# Nanobody mutations against a streptococcal DUF1934 protein

The surface covered by this nanobody is made mostly of β-strands, with a hydrophobic patch, a proline-rich loop and several charged side chains. It belongs to a DUF1934 domain-containing protein from Streptococcus. Every structure and every effect on binding described here is computed, not measured.

Target sequence: MQIHLRNEIDLDGQREVIDQTHPVDVTEKNGFSYFIFVNEEKERVVIKCNDQELIMTRFSSPKSVLRFHREVQALVTIPTPMGIQHFMTKTSKFIFDKTNHSIKLDYVLKQPDSESQNIFAKYQLELTWF

Starting nanobody: QVQLVESGGGLVQAGGSLRLSCAASGRTYRIFLMGWFRQAPGKEREFVAAIFLRNDITYYADSVKGRFTISRDNAKNTVYLQMNSLKPEDTAVYYCAAVDLLIDGSGLEFKEYWGQGTQVTVSS

This is the structural model for those sequences.
Amino acid sequence: MQIHLRNEIDLDGQREVIDQTHPVDVTEKNGFSYFIFVNEEKERVVIKCNDQELIMTRFSSPKSVLRFHREVQALVTIPTPMGIQHFMTKTSKFIFDKTNHSIKLDYVLKQPDSESQNIFAKYQLELTWF
Amino acid sequence: QVQLVESGGGLVQAGGSLRLSCAASGRTYRIFLMGWFRQAPGKEREFVAAIFLRNDITYYADSVKGRFTISRDNAKNTVYLQMNSLKPEDTAVYYCAAVDLLIDGSGLEFKEYWGQGTQVTVSS
Repeated sequence: MQIHLRNEIDLDGQREVIDQTHPVDVTEKNGFSYFIFVNEEKERVVIKCNDQELIMTRFSSPKSVLRFHREVQALVTIPTPMGIQHFMTKTSKFIFDKTNHSIKLDYVLKQPDSESQNIFAKYQLELTWF
Repeated sequence: QVQLVESGGGLVQAGGSLRLSCAASGRTYRIFLMGWFRQAPGKEREFVAAIFLRNDITYYADSVKGRFTISRDNAKNTVYLQMNSLKPEDTAVYYCAAVDLLIDGSGLEFKEYWGQGTQVTVSS
């Protein structure tokens, strides 16, 4: 199986596109779908999701954790050389379509202690597996 | 795709002051965090100071707090380190660092960039 990840990113009006495909192991357990692959940095990535939430863990040292929830803001934890950084996701579109093998997330990344006008970036993420 | 160039290092007497500059070029709109590290001979590289480019929130290592100030100039994509009340222990190579959103298959992670370093020597 392959997973195709496409993320269209708006960074202060500048558009960036991530478009990658990886071999993936897909399993289901306890009402969650799991997508397991190795990124280009040779790190394991685990995506755990249902129709309400998605959690993406990159097993770097230390690990990165990205959380998305259909209805509430969710915590993002990103290690940097300057310390572990915390952000929030606010998800405006969350579609998990098992029949067509797709996940679509529209979200913004913001700092935890800021108003909505302090949005760092806007994202349109599409995952497909085949 | 981001290059960092440090300047302003040199020799200074204890109790003196020095200002380091770090100029960023390339795809600088991606950078959200910039900072300074230092490495003395025979020691591991250590954190000194950082600044968020969105809201100018700053933070410092305990060893430099109250003596060093990090700041920036948006017009030139330049970050500064004002170093006051310098001590011989501050002698090191100072490195500028920047963090952006890493573009990979996960869609949200950091990419780090480093300058080549500038020497600061504080004499007794």

Numbering runs sequentially along each chain, without an antibody scheme. All mutations are in the binder, and target residues are marked as such. At the start, CDR1 lies against target L11, Q14 and E16, and CDR2 reaches target D12, Q85 and Q111. CDR3 and several framework aromatics gather around the target's T80–M82 loop.

## Step 1: R54K/A98S

In CDR2, R54 forms a salt bridge with target D12, packs against target F120 and hydrogen-bonds to its backbone. A98, in CDR3, only grazes target M82. The pair leaves predicted binding about the same and is not kept. Lysine preserves the bridge and packing while its hydrogen bond moves to the target I119 backbone, so either long cation seems to serve. Serine remains as marginal as alanine.

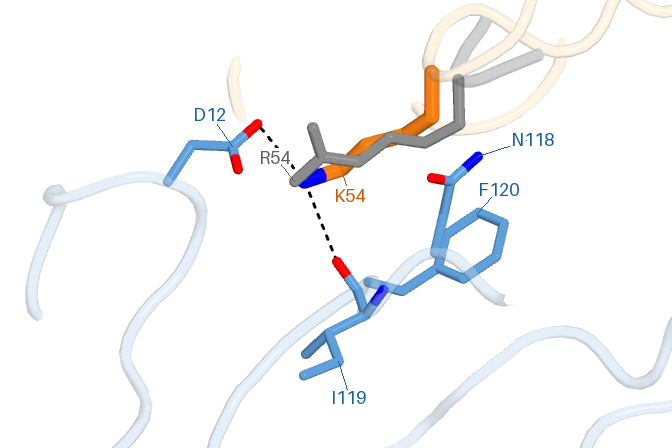
R54K near target D12, N118, I119 and F120, with the old side chain gray, the new one orange and target residues blue. In every panel, a dashed line is a polar contact in that particular model; only those that persist from model to model count as bonds in the text.

## Step 2: F52D

The ring of F52, in CDR2, rests on target Q85. Predicted binding hardly moves, and phenylalanine stays. Aspartate finds no steady partner, but binder F32 picks up target Q85, which may compensate.

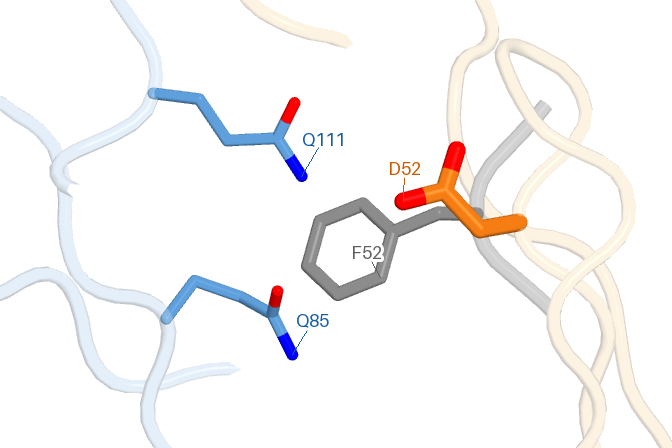
F52D beside target Q85 and Q111.

## Step 3: A98V

This mutation enlarges A98, at the fringe of target M82. It is predicted to diminish binding and is dropped. Valine gains no contact, and binder E109 loses its salt bridge with target R58. A branched side chain at the base of CDR3 may shift the loop in a way that the smaller serine does not.

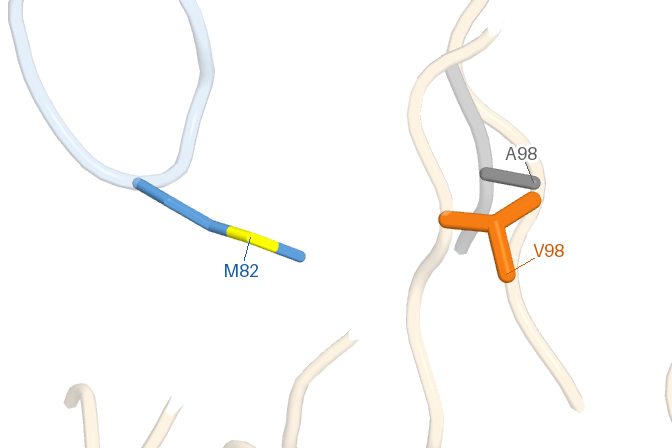
A98V next to target M82.

## Step 4: Y29E

Y29, in CDR1, lies across target L11, Q14 and E16 and hydrogen-bonds to the last. Glutamate is predicted to diminish binding, so tyrosine remains. E29 makes no lasting contact, plausibly because its negative charge is repelled by target E16.

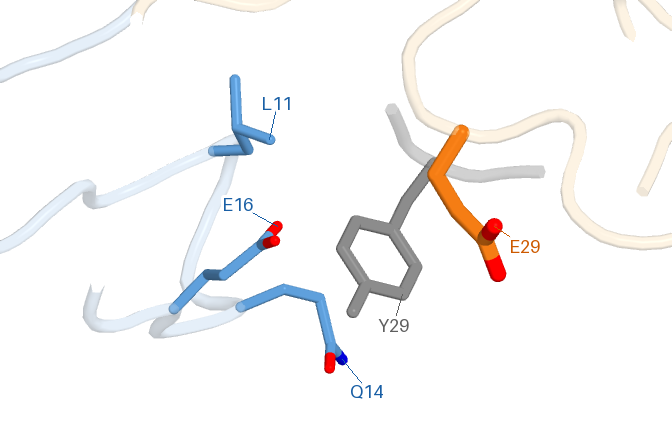
Y29E with target L11, Q14 and E16.

## Step 5: G35R

G35, at the end of CDR1, just brushes target M82. Arginine is predicted to diminish binding sharply and is discarded. The complex can no longer be modelled with confidence, leaving no contacts to read. Most likely, a long, charged side chain crowds the hollow where binder L33, F37, F47 and A50 hold the target methionine.

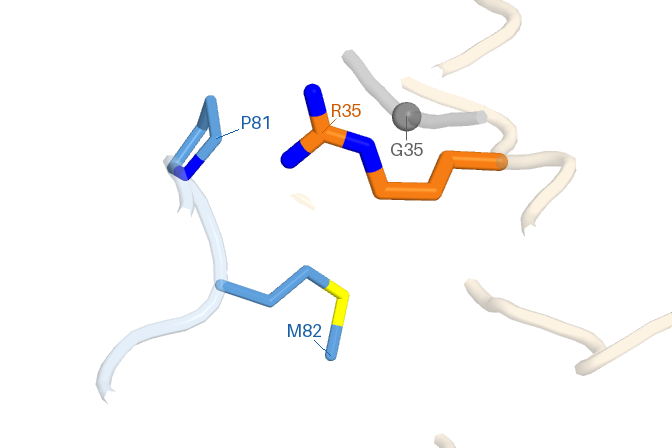
G35R near target P81 and M82.

## Step 6: S106A

S106, in CDR3, has only faint contact with target L5 and M56. Alanine makes no appreciable difference to predicted binding and is not adopted. It skims the same residues and target Q20, suggesting that the hydroxyl contributes little at this stage.

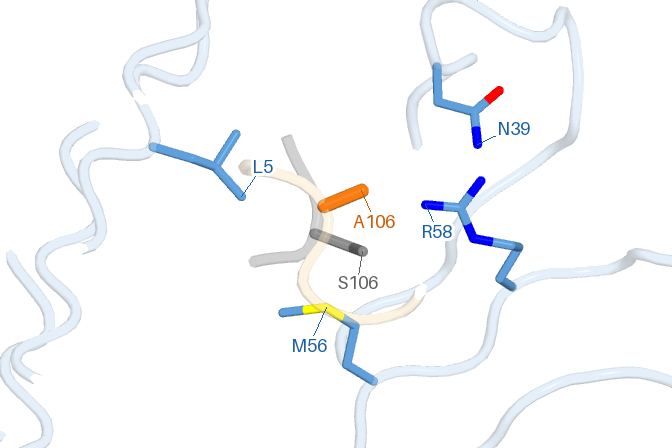
S106A among target L5, N39, M56 and R58.

## Step 7: I103T/G107Q

Both positions are in CDR3, where I103 lightly touches target I18 and G107 has no regular partner. Together the mutations are predicted to diminish binding, and neither is retained. Threonine gains a hydrogen bond to target Y123, while glutamine only grazes target Q20, N39 and E40. These contacts do not explain the decline. Lost hydrophobic bulk or lost glycine flexibility could be responsible.

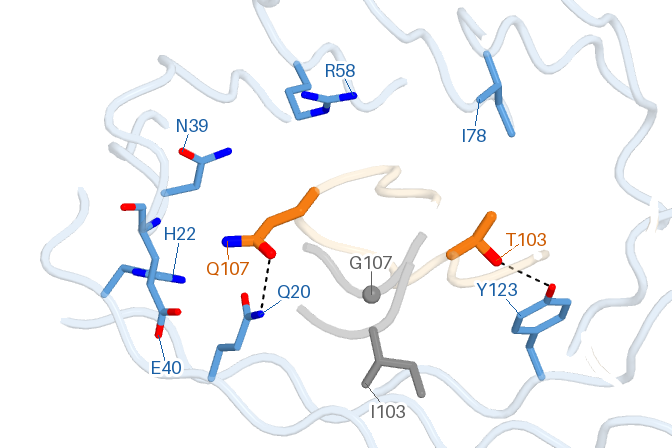
I103T/G107Q, with the old binder laid onto the new pose, near target Q20, H22, N39, E40, R58, I78 and Y123.

## Step 8: L101G/L108M

Of these two CDR3 leucines, L101 packs against target F120 and L108 against target L66 and L109. Predicted binding is essentially unchanged, and the leucines stay. Both positions lose their packing, but binder L102 now meets target I9 and makes a backbone hydrogen bond to target Y123. The loop seems able to rearrange and recover what it gives up.

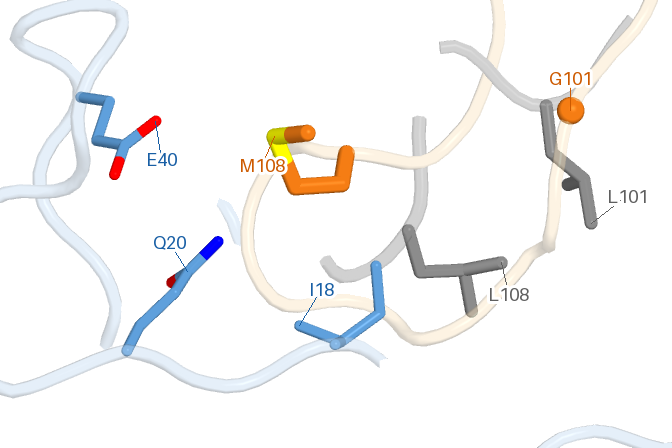
L101G/L108M, with the old binder laid onto the new pose, alongside target I18, Q20 and E40.

## Step 9: F32L

F32, in CDR1, sits against target F87 and F120. With leucine, predicted binding holds level, and the mutation is set aside. L32 reaches both rings, so hydrophobic bulk appears sufficient here without aromaticity.

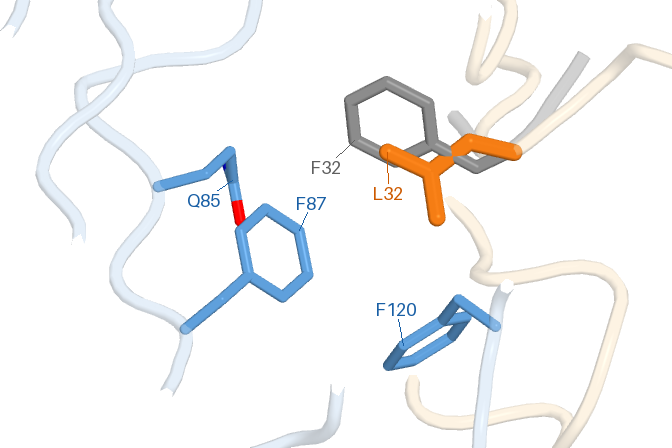
F32L facing target Q85, F87 and F120.

## Step 10: A50Y

A50, in CDR2, is one of the residues enclosing target M82. Tyrosine is predicted to neither boost nor diminish binding, so alanine remains. The ring packs on the methionine and binder V99 joins it, but binder L33 and F47 lose their hold. The added bulk apparently just exchanges one set of contacts for another.

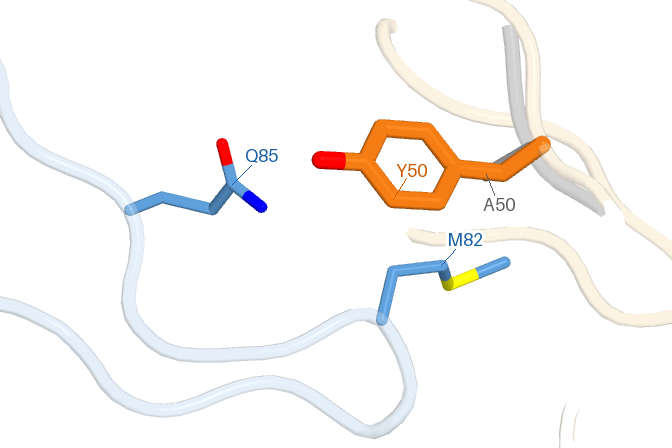
A50Y beside target M82 and Q85.

## Step 11: L102V

L102, in CDR3, makes only glancing contact with target I18. Shortening it is predicted to boost binding, and this becomes the best design so far. Valine has no steady partner, so the effect is probably indirect. Binder L101 gains target I78, binder F32 gains target Q85, and binder R54 packs against target D12. Other contacts disappear, however, including that of binder L108 with target L66, and the cause remains uncertain.

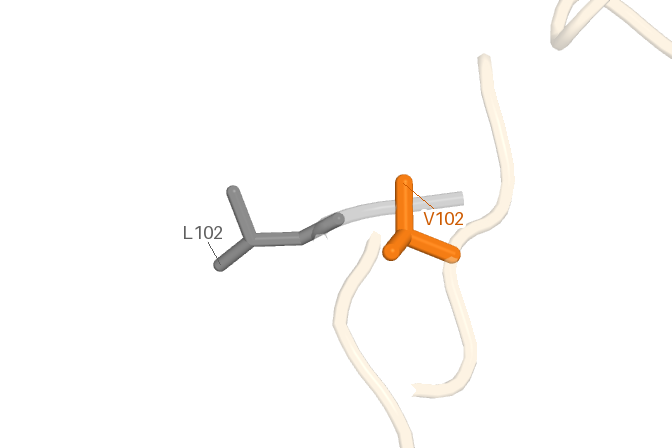
L102V, with no target residue close enough to be drawn.

## Step 12: F52E

In the design carrying V102, F52 lies against target Q85 and Q111. Glutamate leaves predicted binding much as it was and is not carried forward. It trades the packing for a hydrogen bond to target Q111. As with aspartate earlier, the ring seems dispensable beside these polar glutamines.

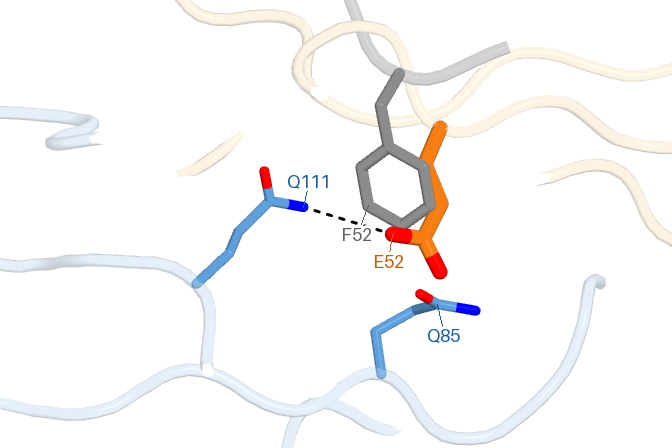
F52E with target Q85 and Q111.

## Step 13: Y29L/N55D

Y29 still covers target L11, Q14 and E16, while N55, in CDR2, hydrogen-bonds to target Q111. The combination is predicted to diminish binding greatly and is rejected. Leucine keeps target L11 and Q14 but loses target E16. Aspartate, whose charged carboxylate cannot donate a hydrogen bond, merely skims target Q111 and N118. Either mutation, or both, could account for the drop.

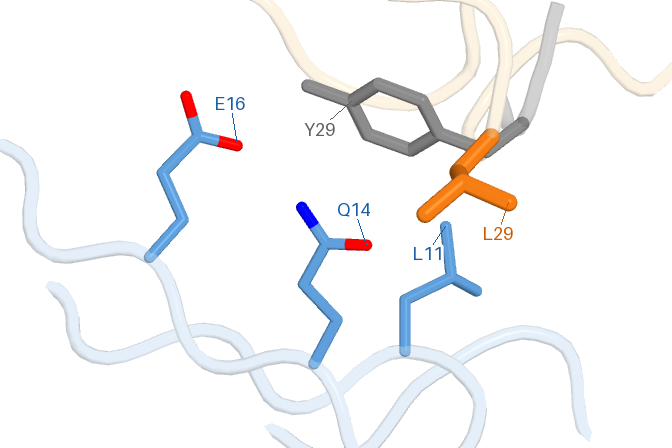
Y29L near target L11, Q14 and E16.

## Step 14: F110W

F110, in CDR3, packs against target P62, I78 and P79. Tryptophan is predicted to boost binding and joins V102 in the best design so far. It keeps all three contacts, adds target S64 and hydrogen-bonds to the target P79 backbone. The larger ring probably fills the site more fully, while its indole NH supplies a donor that phenylalanine lacks.

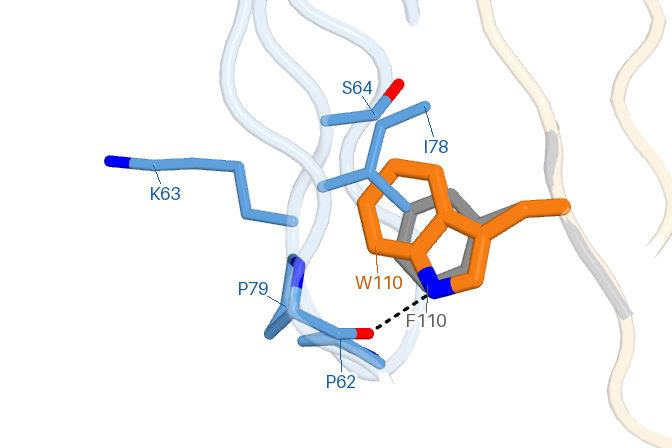
F110W among target P62, K63, S64, I78 and P79.

## Step 15: Y29H/V102L

Y29 now packs on target L11 and Q14 and hydrogen-bonds to target E16, while V102 has no stable contact. This pair, which restores the original leucine, is predicted to boost binding and is kept. Histidine only brushes those three target residues, and leucine just reaches target I9 and I18. Such light contacts do not explain the gain, and neither mutation can be credited alone. The result does suggest that tyrosine's contacts are not essential and that valine's advantage depends on context.

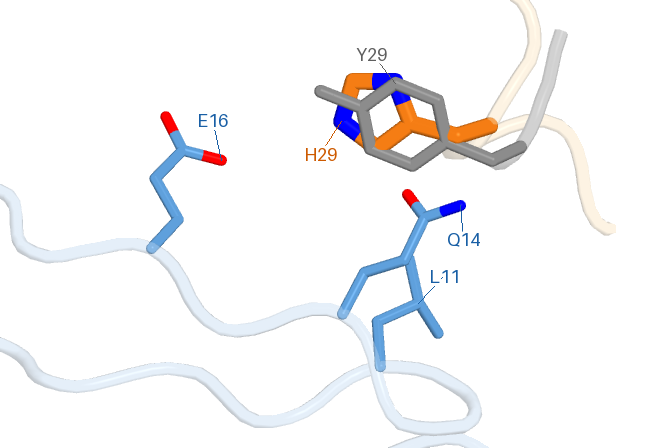
Y29H beside target L11, Q14 and E16.

## The resulting design

The best design overall comes from step 15 and differs from the start by Y29H/F110W. Its interface is modelled confidently, and it is predicted to bind far better than the starting nanobody.

Final nanobody: QVQLVESGGGLVQAGGSLRLSCAASGRTHRIFLMGWFRQAPGKEREFVAAIFLRNDITYYADSVKGRFTISRDNAKNTVYLQMNSLKPEDTAVYYCAAVDLLIDGSGLEWKEYWGQGTQVTVSS

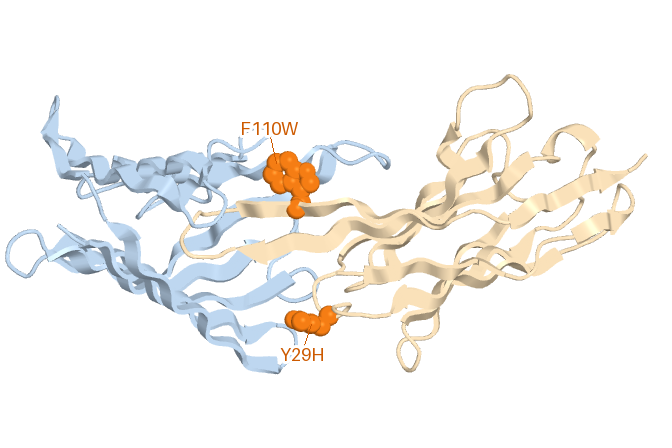
The whole final complex, with the target pale blue, the binder pale orange and the side chains that differ from the start as orange spheres.

## What this target wants from a binder

The predictions favor a hydrophobic cradle for target P81 and M82, formed by binder L33, F37, F47, A50 and W114, with room left by G35. The clearest preference is for tryptophan at binder position 110, offering both a broad ring and a donor to the target P79 backbone. Binder position 32 takes phenylalanine or leucine against target F87 and F120. Binder L101, I103 and L108 extend the nonpolar cover over target L66, I78, L109 and Y123, although this loop can rearrange.

Around that core, the models favor complementary charges: binder R30 against target E16, arginine or lysine at binder position 54 near target D12, and binder D104 and E109 against target R58. Binder N55 and Y59 supply hydrogen bonds to target Q111 and Q85. Binder position 52 is tolerant, and the choice at 102 seems to depend on the rest of the design.

The predictions disfavor arginine at binder position 35, valine at 98 and glutamate at 29, as well as the pairs Y29L/N55D and I103T/G107Q, whose members were not tested separately.